# Mutations at a nanobody interface with an F420-dependent NADP oxidoreductase

The site on this actinomycete F420-dependent NADP oxidoreductase posed a mixed chemical problem. Its helices and loops presented aromatic rings and aliphatic side chains beside an acidic residue and exposed backbone, so a binder had to cover nonpolar surface without stranding polar groups.

Target sequence: MVVDATNPINETYSDLAITGTSGAEAVQQAVGAVPVVKAFNTVFASRYAAPTENGQPLQLLLAGDDADARARVAELATSLGFAPLDAGGLRLARSLEEIAFLNITLNATKGWAWQSAFQLVGPTA

Starting nanobody (VHH): QVQLVESGGGSVQAGGSLRLSCAASGSTSSLFTMGWFRQAPGKEREGVAALRAYDGATYYADSVKGRFTVSLDNAKNTVYLQMNSLKPEDTALYYCAATKGMVGVRDFFKNAEYWGQGTQVTVSA

Numbering runs sequentially along each chain and follows no antibody scheme. All structures and effects on binding were computational predictions, not measurements.

Initially, CDR1 residues Ser29 and Ser30 met target Gly111, while Leu31 and Phe32 engaged target Trp114. CDR2 residues Arg52, Ala53 and Tyr54 together reached target Tyr13, Phe44, Ala45, Ile104 and Trp114. Met102 in CDR3 lay against target Tyr13 and Ala108. This design served as the first running best.

## 1. S29Q

S29Q was flagged as possibly neutral for predicted affinity. In CDR1, Ser29 had hydrogen-bonded to the backbone of target Gly111, whereas the longer glutamine rested against target Ala113. One contact may have offset the other, and the mutation was not kept.

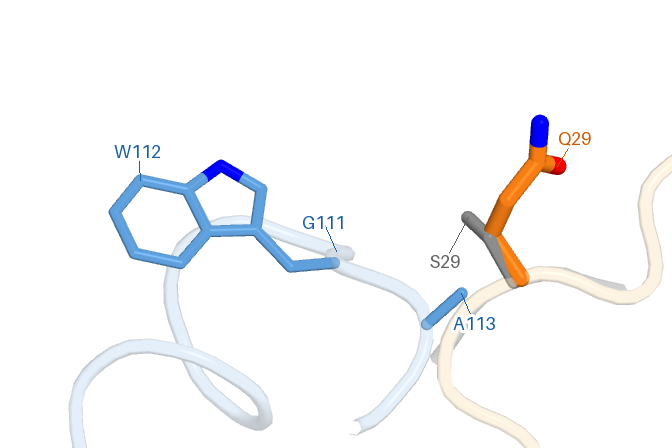
S29Q with target Gly111, Trp112 and Ala113, showing the old side chain in gray, the new one in orange and target residues in blue. In every panel, a dashed line is a polar contact in that particular model; some don't hold up in repeat predictions, and the text doesn't count them.

## 2. S30D/F32K

All told, S30D/F32K was predicted to bind more weakly. In CDR1, Ser30 had touched target Gly111, and Phe32 had lain against target Tyr13 and Trp114. The variant could not be placed reliably, so its contacts were unknown. Burying either new charge may have been costly.

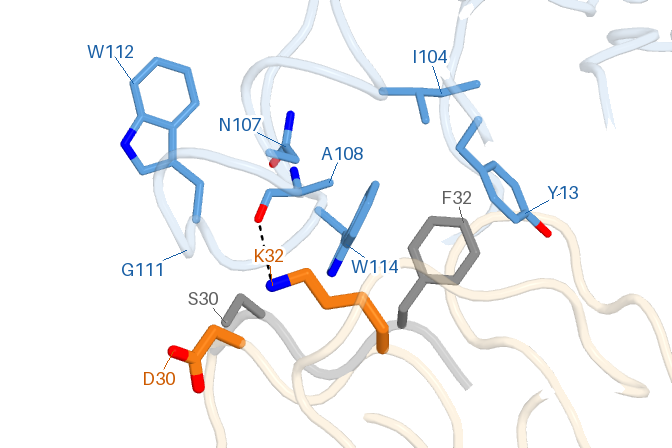
S30D/F32K near target Tyr13, Gly111 and Trp114.

## 3. F32D/G104L

With F32D/G104L, modelled binding deteriorated relative to the running best, and no dependable complex emerged. Aspartate removed the ring that met target Tyr13 and Trp114, while leucine added bulk where CDR3 Gly104 had grazed target Glu11 and Tyr13. Either could have been responsible.

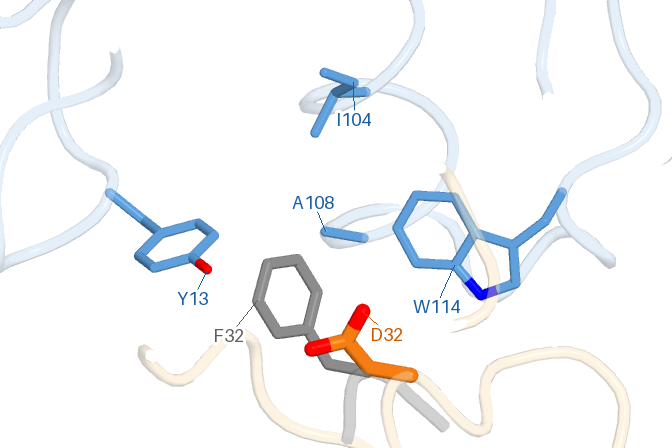
F32D near target Tyr13, Ile104, Ala108 and Trp114.

## 4. S30K/Y54R

For S30K/Y54R, predicted affinity fell. Binder Ser30 had adjoined target Gly111, and Tyr54 had nestled against target Phe44, Ile104 and Trp114. The new arrangement was uncertain. Arginine seemed poorly suited to that nonpolar patch, although the lysine may also have contributed.

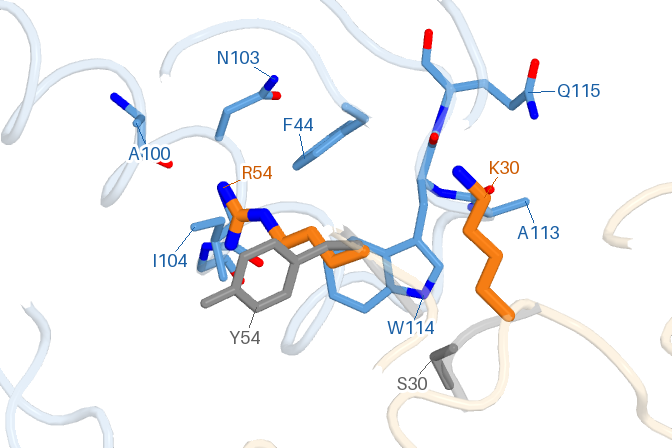
S30K/Y54R laid onto the earlier design's pose, near target Phe44, Ile104 and Trp114.

## 5. L31E

Set against the running best, L31E was the weaker predicted binder and had no reliable placement. Leu31 in CDR1 had hydrogen-bonded to target Trp114 through its backbone, which glutamate shares, so the contacts did not explain the loss.

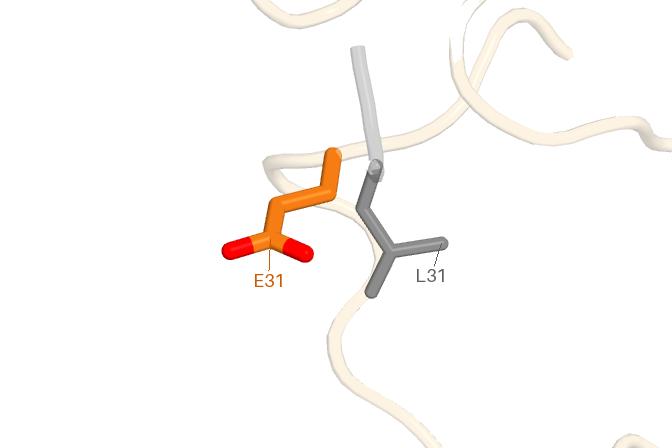
L31E, with no target residue close enough to be drawn.

## 6. R52E/V103A

R52E/V103A was flagged for a possible loss of predicted affinity. Binder Arg52 had hydrogen-bonded to target Tyr13, which CDR3 Val103 only brushed. The variant's contacts were unresolved. Shorter, negatively charged glutamate may not have reproduced that bond, but its effect was inseparable from the alanine's.

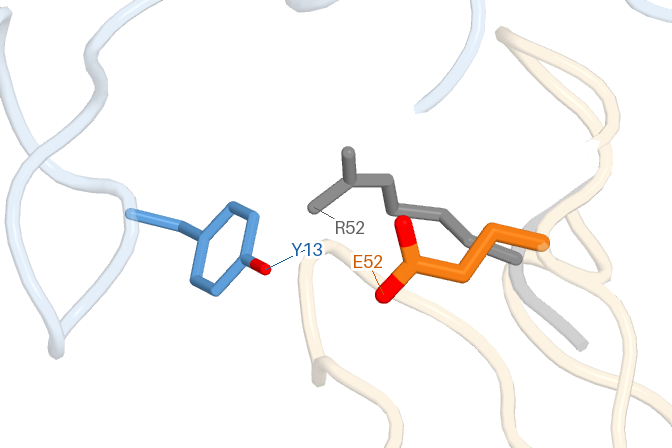
R52E beside target Tyr13.

## 7. G56Y

Overall, G56Y was predicted to bind far more strongly and became the running best. Gly56 in CDR2 had scarcely reached target Ala45, whereas tyrosine lay against this helical residue. Elsewhere, binder Tyr54 gained a hydrogen bond and close contact with target Tyr13, and Arg106 in CDR3 formed a salt bridge with target Glu11. The ring probably covered exposed nonpolar surface and may have helped seat the neighbouring loops.

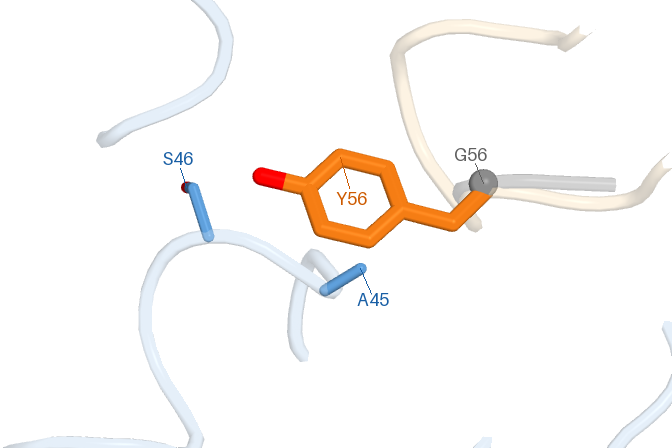
G56Y beside target Ala45 and Ser46.

## 8. F32N/Y54F

With F32N/Y54F, computed binding deteriorated sharply, leaving no trustworthy arrangement. Asparagine removed the CDR1 ring that met target Tyr13 and Trp114. Phenylalanine kept a ring at binder position 54 but lacked the hydroxyl for hydrogen bonding to target Tyr13. Either loss could have mattered.

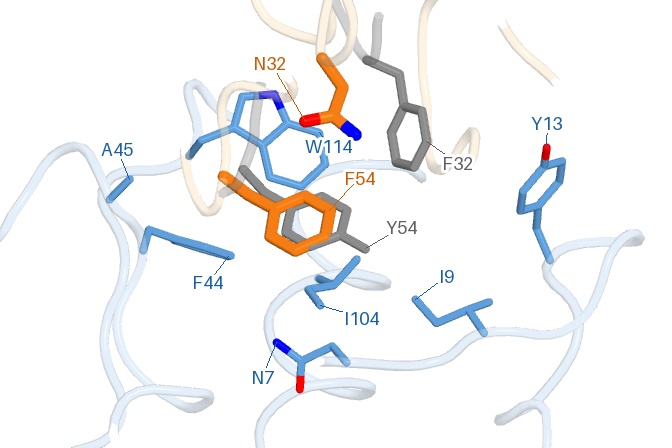
F32N/Y54F near target Tyr13, Phe44, Ile104 and Trp114.

## 9. G104N

For G104N, predicted affinity stayed about level, and the mutation was not kept. In the running best, binder Gly104 shared a backbone hydrogen bond with target Glu11, whereas asparagine only skimmed target Glu11 and Tyr13. The binder also lost its Arg106 salt bridge and a contact between Ser29 and target Ala113. A new contact between framework Asn74 and target Ser46 perhaps compensated.

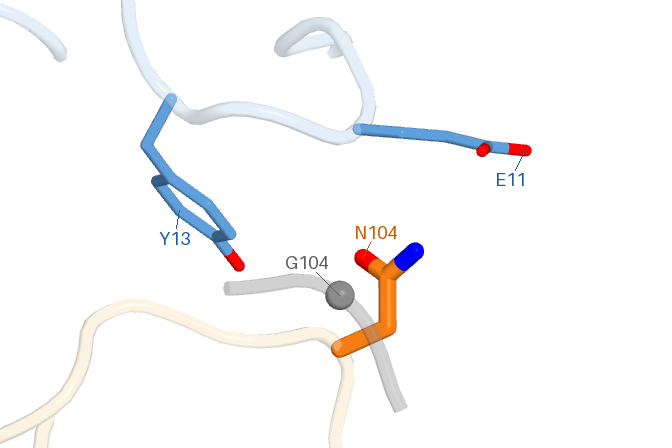
G104N beside target Glu11 and Tyr13.

## 10. D55M/G104V

Compared with the running best, D55M/G104V was a far weaker predicted binder, with no reliable placement. Asp55 in CDR2 had only grazed target Ala45. Branched valine might have distorted the CDR3 backbone that bonded to target Glu11, though the methionine could equally have been responsible.

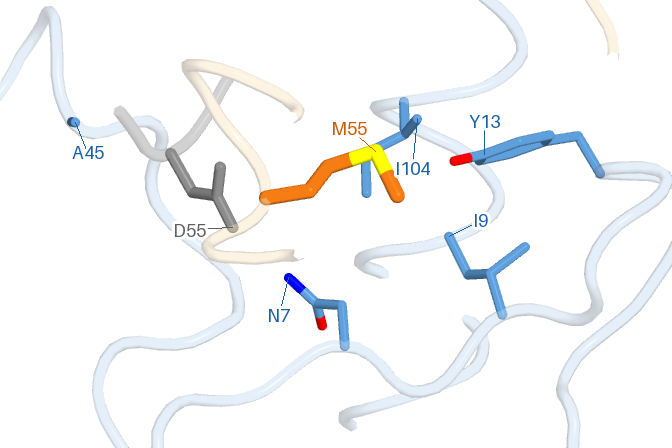
D55M near target Ile9, Tyr13 and Ala45.

## 11. S29Q/A53I

S29Q/A53I was flagged for a possible gain in predicted affinity, and both mutations were carried forward. Binder Gln29 kept serine's contact with target Ala113 but lost its hydrogen bond to target Gly111. Ile53, like the alanine before it, lay against target Trp114, and its larger hydrocarbon side chain plausibly covered the indole better. S29Q alone had been neutral, which pointed toward Ile53, although that comparison preceded G56Y.

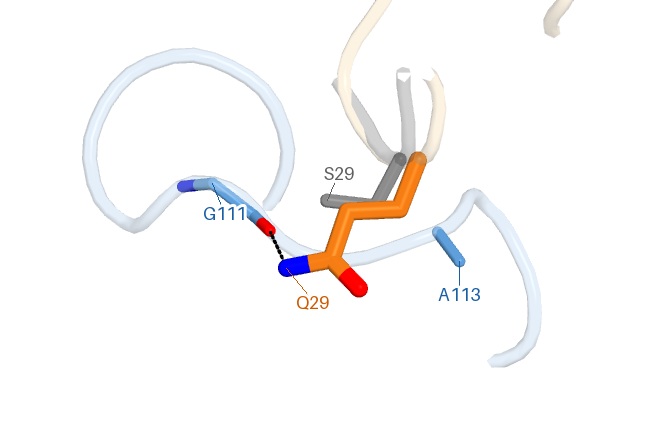
S29Q beside target Gly111 and Ala113.

## 12. Y54V/G104A

All told, Y54V/G104A was predicted to bind far more weakly, and its position was uncertain. Valine lacked the reach and hydroxyl with which binder Tyr54 had engaged target Tyr13, Phe44, Ile104 and Trp114. Alanine may also have disturbed the CDR3 backbone bond to target Glu11.

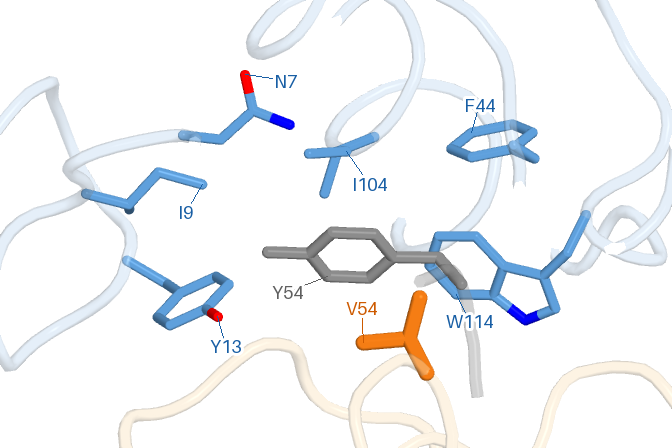
Y54V near target Tyr13, Phe44, Ile104 and Trp114.

## 13. D55M/Y56F

With D55M/Y56F, modelled binding deteriorated greatly, and no credible complex emerged. Binder Tyr56 had covered target Ala45, which Asp55 merely brushed. The mutations removed a charge and a hydroxyl from CDR2, but those contacts did not explain so large a loss.

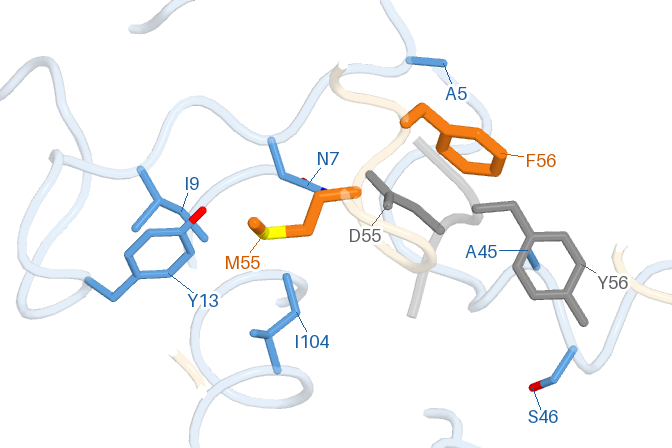
D55M/Y56F near target Tyr13, Ala45 and Ser46.

## 14. Y54V/R106L

For Y54V/R106L, predicted affinity fell steeply, leaving the contacts undefined. Binder Arg106 by then lay only loosely near target Glu11, whereas Tyr54 was extensively engaged with the target's aromatic patch. Loss of the ring seemed the likelier cause, although it was not isolated.

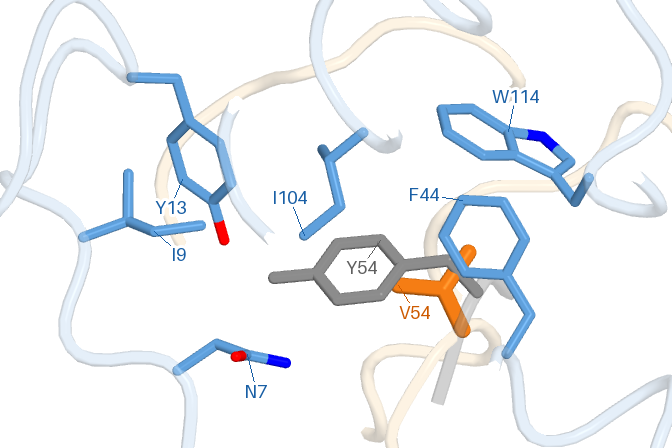
Y54V with target Ile9, Tyr13, Phe44 and Trp114.

## 15. Y54H/V103A

Against the running best, Y54H/V103A was a much weaker predicted binder and could not be positioned reliably. Histidine, smaller and more polar than tyrosine, may have failed to span the patch from target Tyr13 to Trp114. Binder Val103 had only skimmed target Glu11 and Tyr13, but could have supported the CDR3 loop.

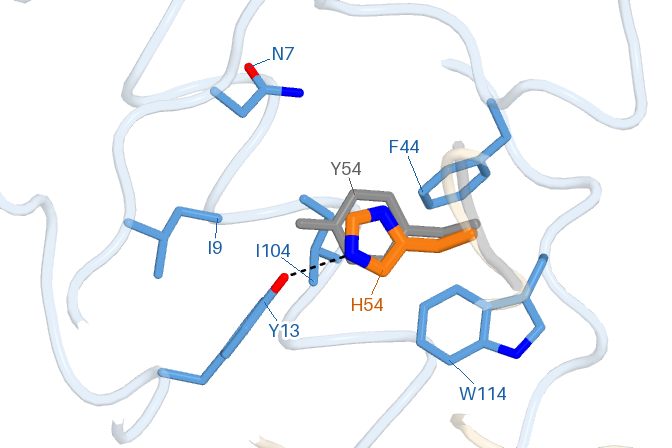
Y54H near target Tyr13, Phe44, Ile104 and Trp114.

## 16. V103I/D107S

V103I/D107S was flagged for a possible gain in predicted affinity and became the running best. In CDR3, Ile103 remained as peripheral as valine. Asp107 had hardly met target Glu11, whereas serine lay against it and hydrogen-bonded through both side chain and backbone. Binder Arg106 gained a backbone hydrogen bond to the same glutamate, and Phe32 reached target Ala108. Relief of repulsion between the acids was a plausible explanation, although neither mutation was tested alone.

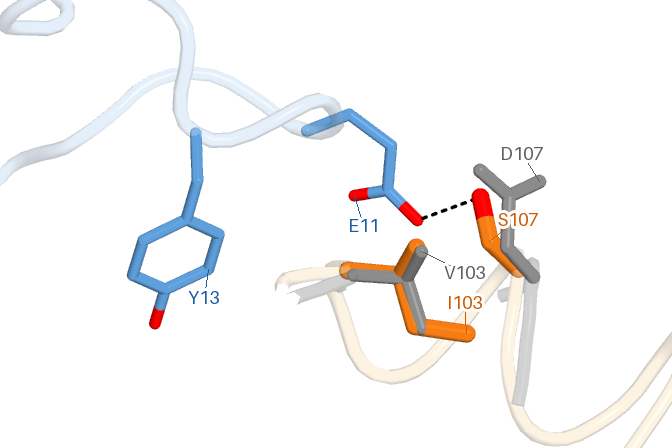
V103I/D107S beside target Glu11 and Tyr13.

## 17. Q29I/Y54Q

Overall, Q29I/Y54Q was predicted to bind far more weakly, with no dependable placement. Binder Gln29 had rested against target Ala113, and Tyr54 against the aromatic patch. Flexible, polar glutamine was probably a poor substitute for the ring, though the isoleucine's share was unknown.

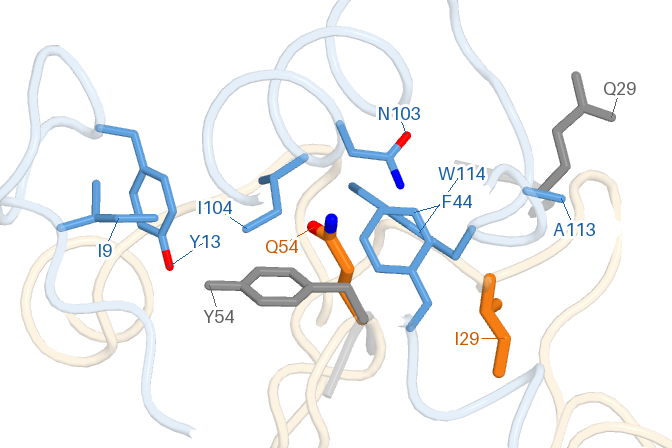
Q29I/Y54Q laid onto the earlier design's pose, near target Tyr13, Phe44, Ala113 and Trp114.

## The resulting design and the target's preferences

The best design carried S29Q/A53I/G56Y/V103I/D107S. It had a confidently modelled interface and was predicted to bind far better than the starting nanobody.

Final sequence: QVQLVESGGGSVQAGGSLRLSCAASGSTQSLFTMGWFRQAPGKEREGVAALRIYDYATYYADSVKGRFTVSLDNAKNTVYLQMNSLKPEDTALYYCAATKGMIGVRSFFKNAEYWGQGTQVTVSA

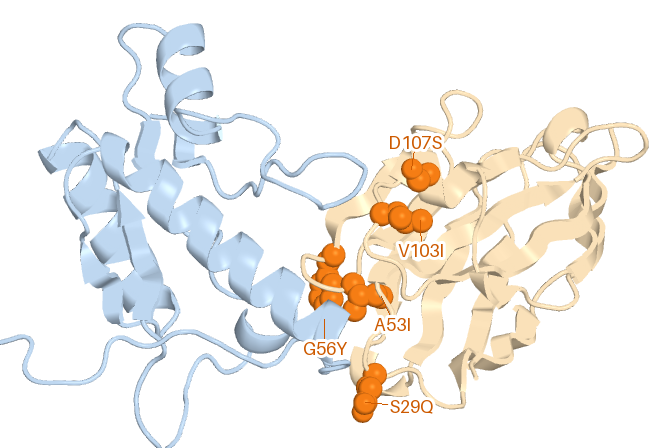
The whole final complex, with the target in pale blue, the binder in pale orange and side chains that differ from the start as orange spheres.

The predictions favored an aromatic core, with binder Phe32 against target Tyr13, Ala108 and Trp114, and binder Tyr54 against target Tyr13, Phe44, Ile104 and Trp114. Binder Arg52 and Tyr54 hydrogen-bonded to target Tyr13, and Met102 added nonpolar contact. Around this core, the predictions favored tyrosine at position 56 over target Ala45, the only gain traced to a single mutation, and probably isoleucine at position 53 against target Trp114. Target Glu11 appeared best served by CDR3 backbone hydrogen bonds and a small, neutral donor at binder position 107.

The predictions argued against glutamate at binder position 31, polar or charged residues at 32, charge reversal at 52, methionine at 55, aliphatic replacements for Gly104 and every tested replacement for Tyr54. Apart from L31E, these cautions rested on paired mutations, so the individual costs remained inferences.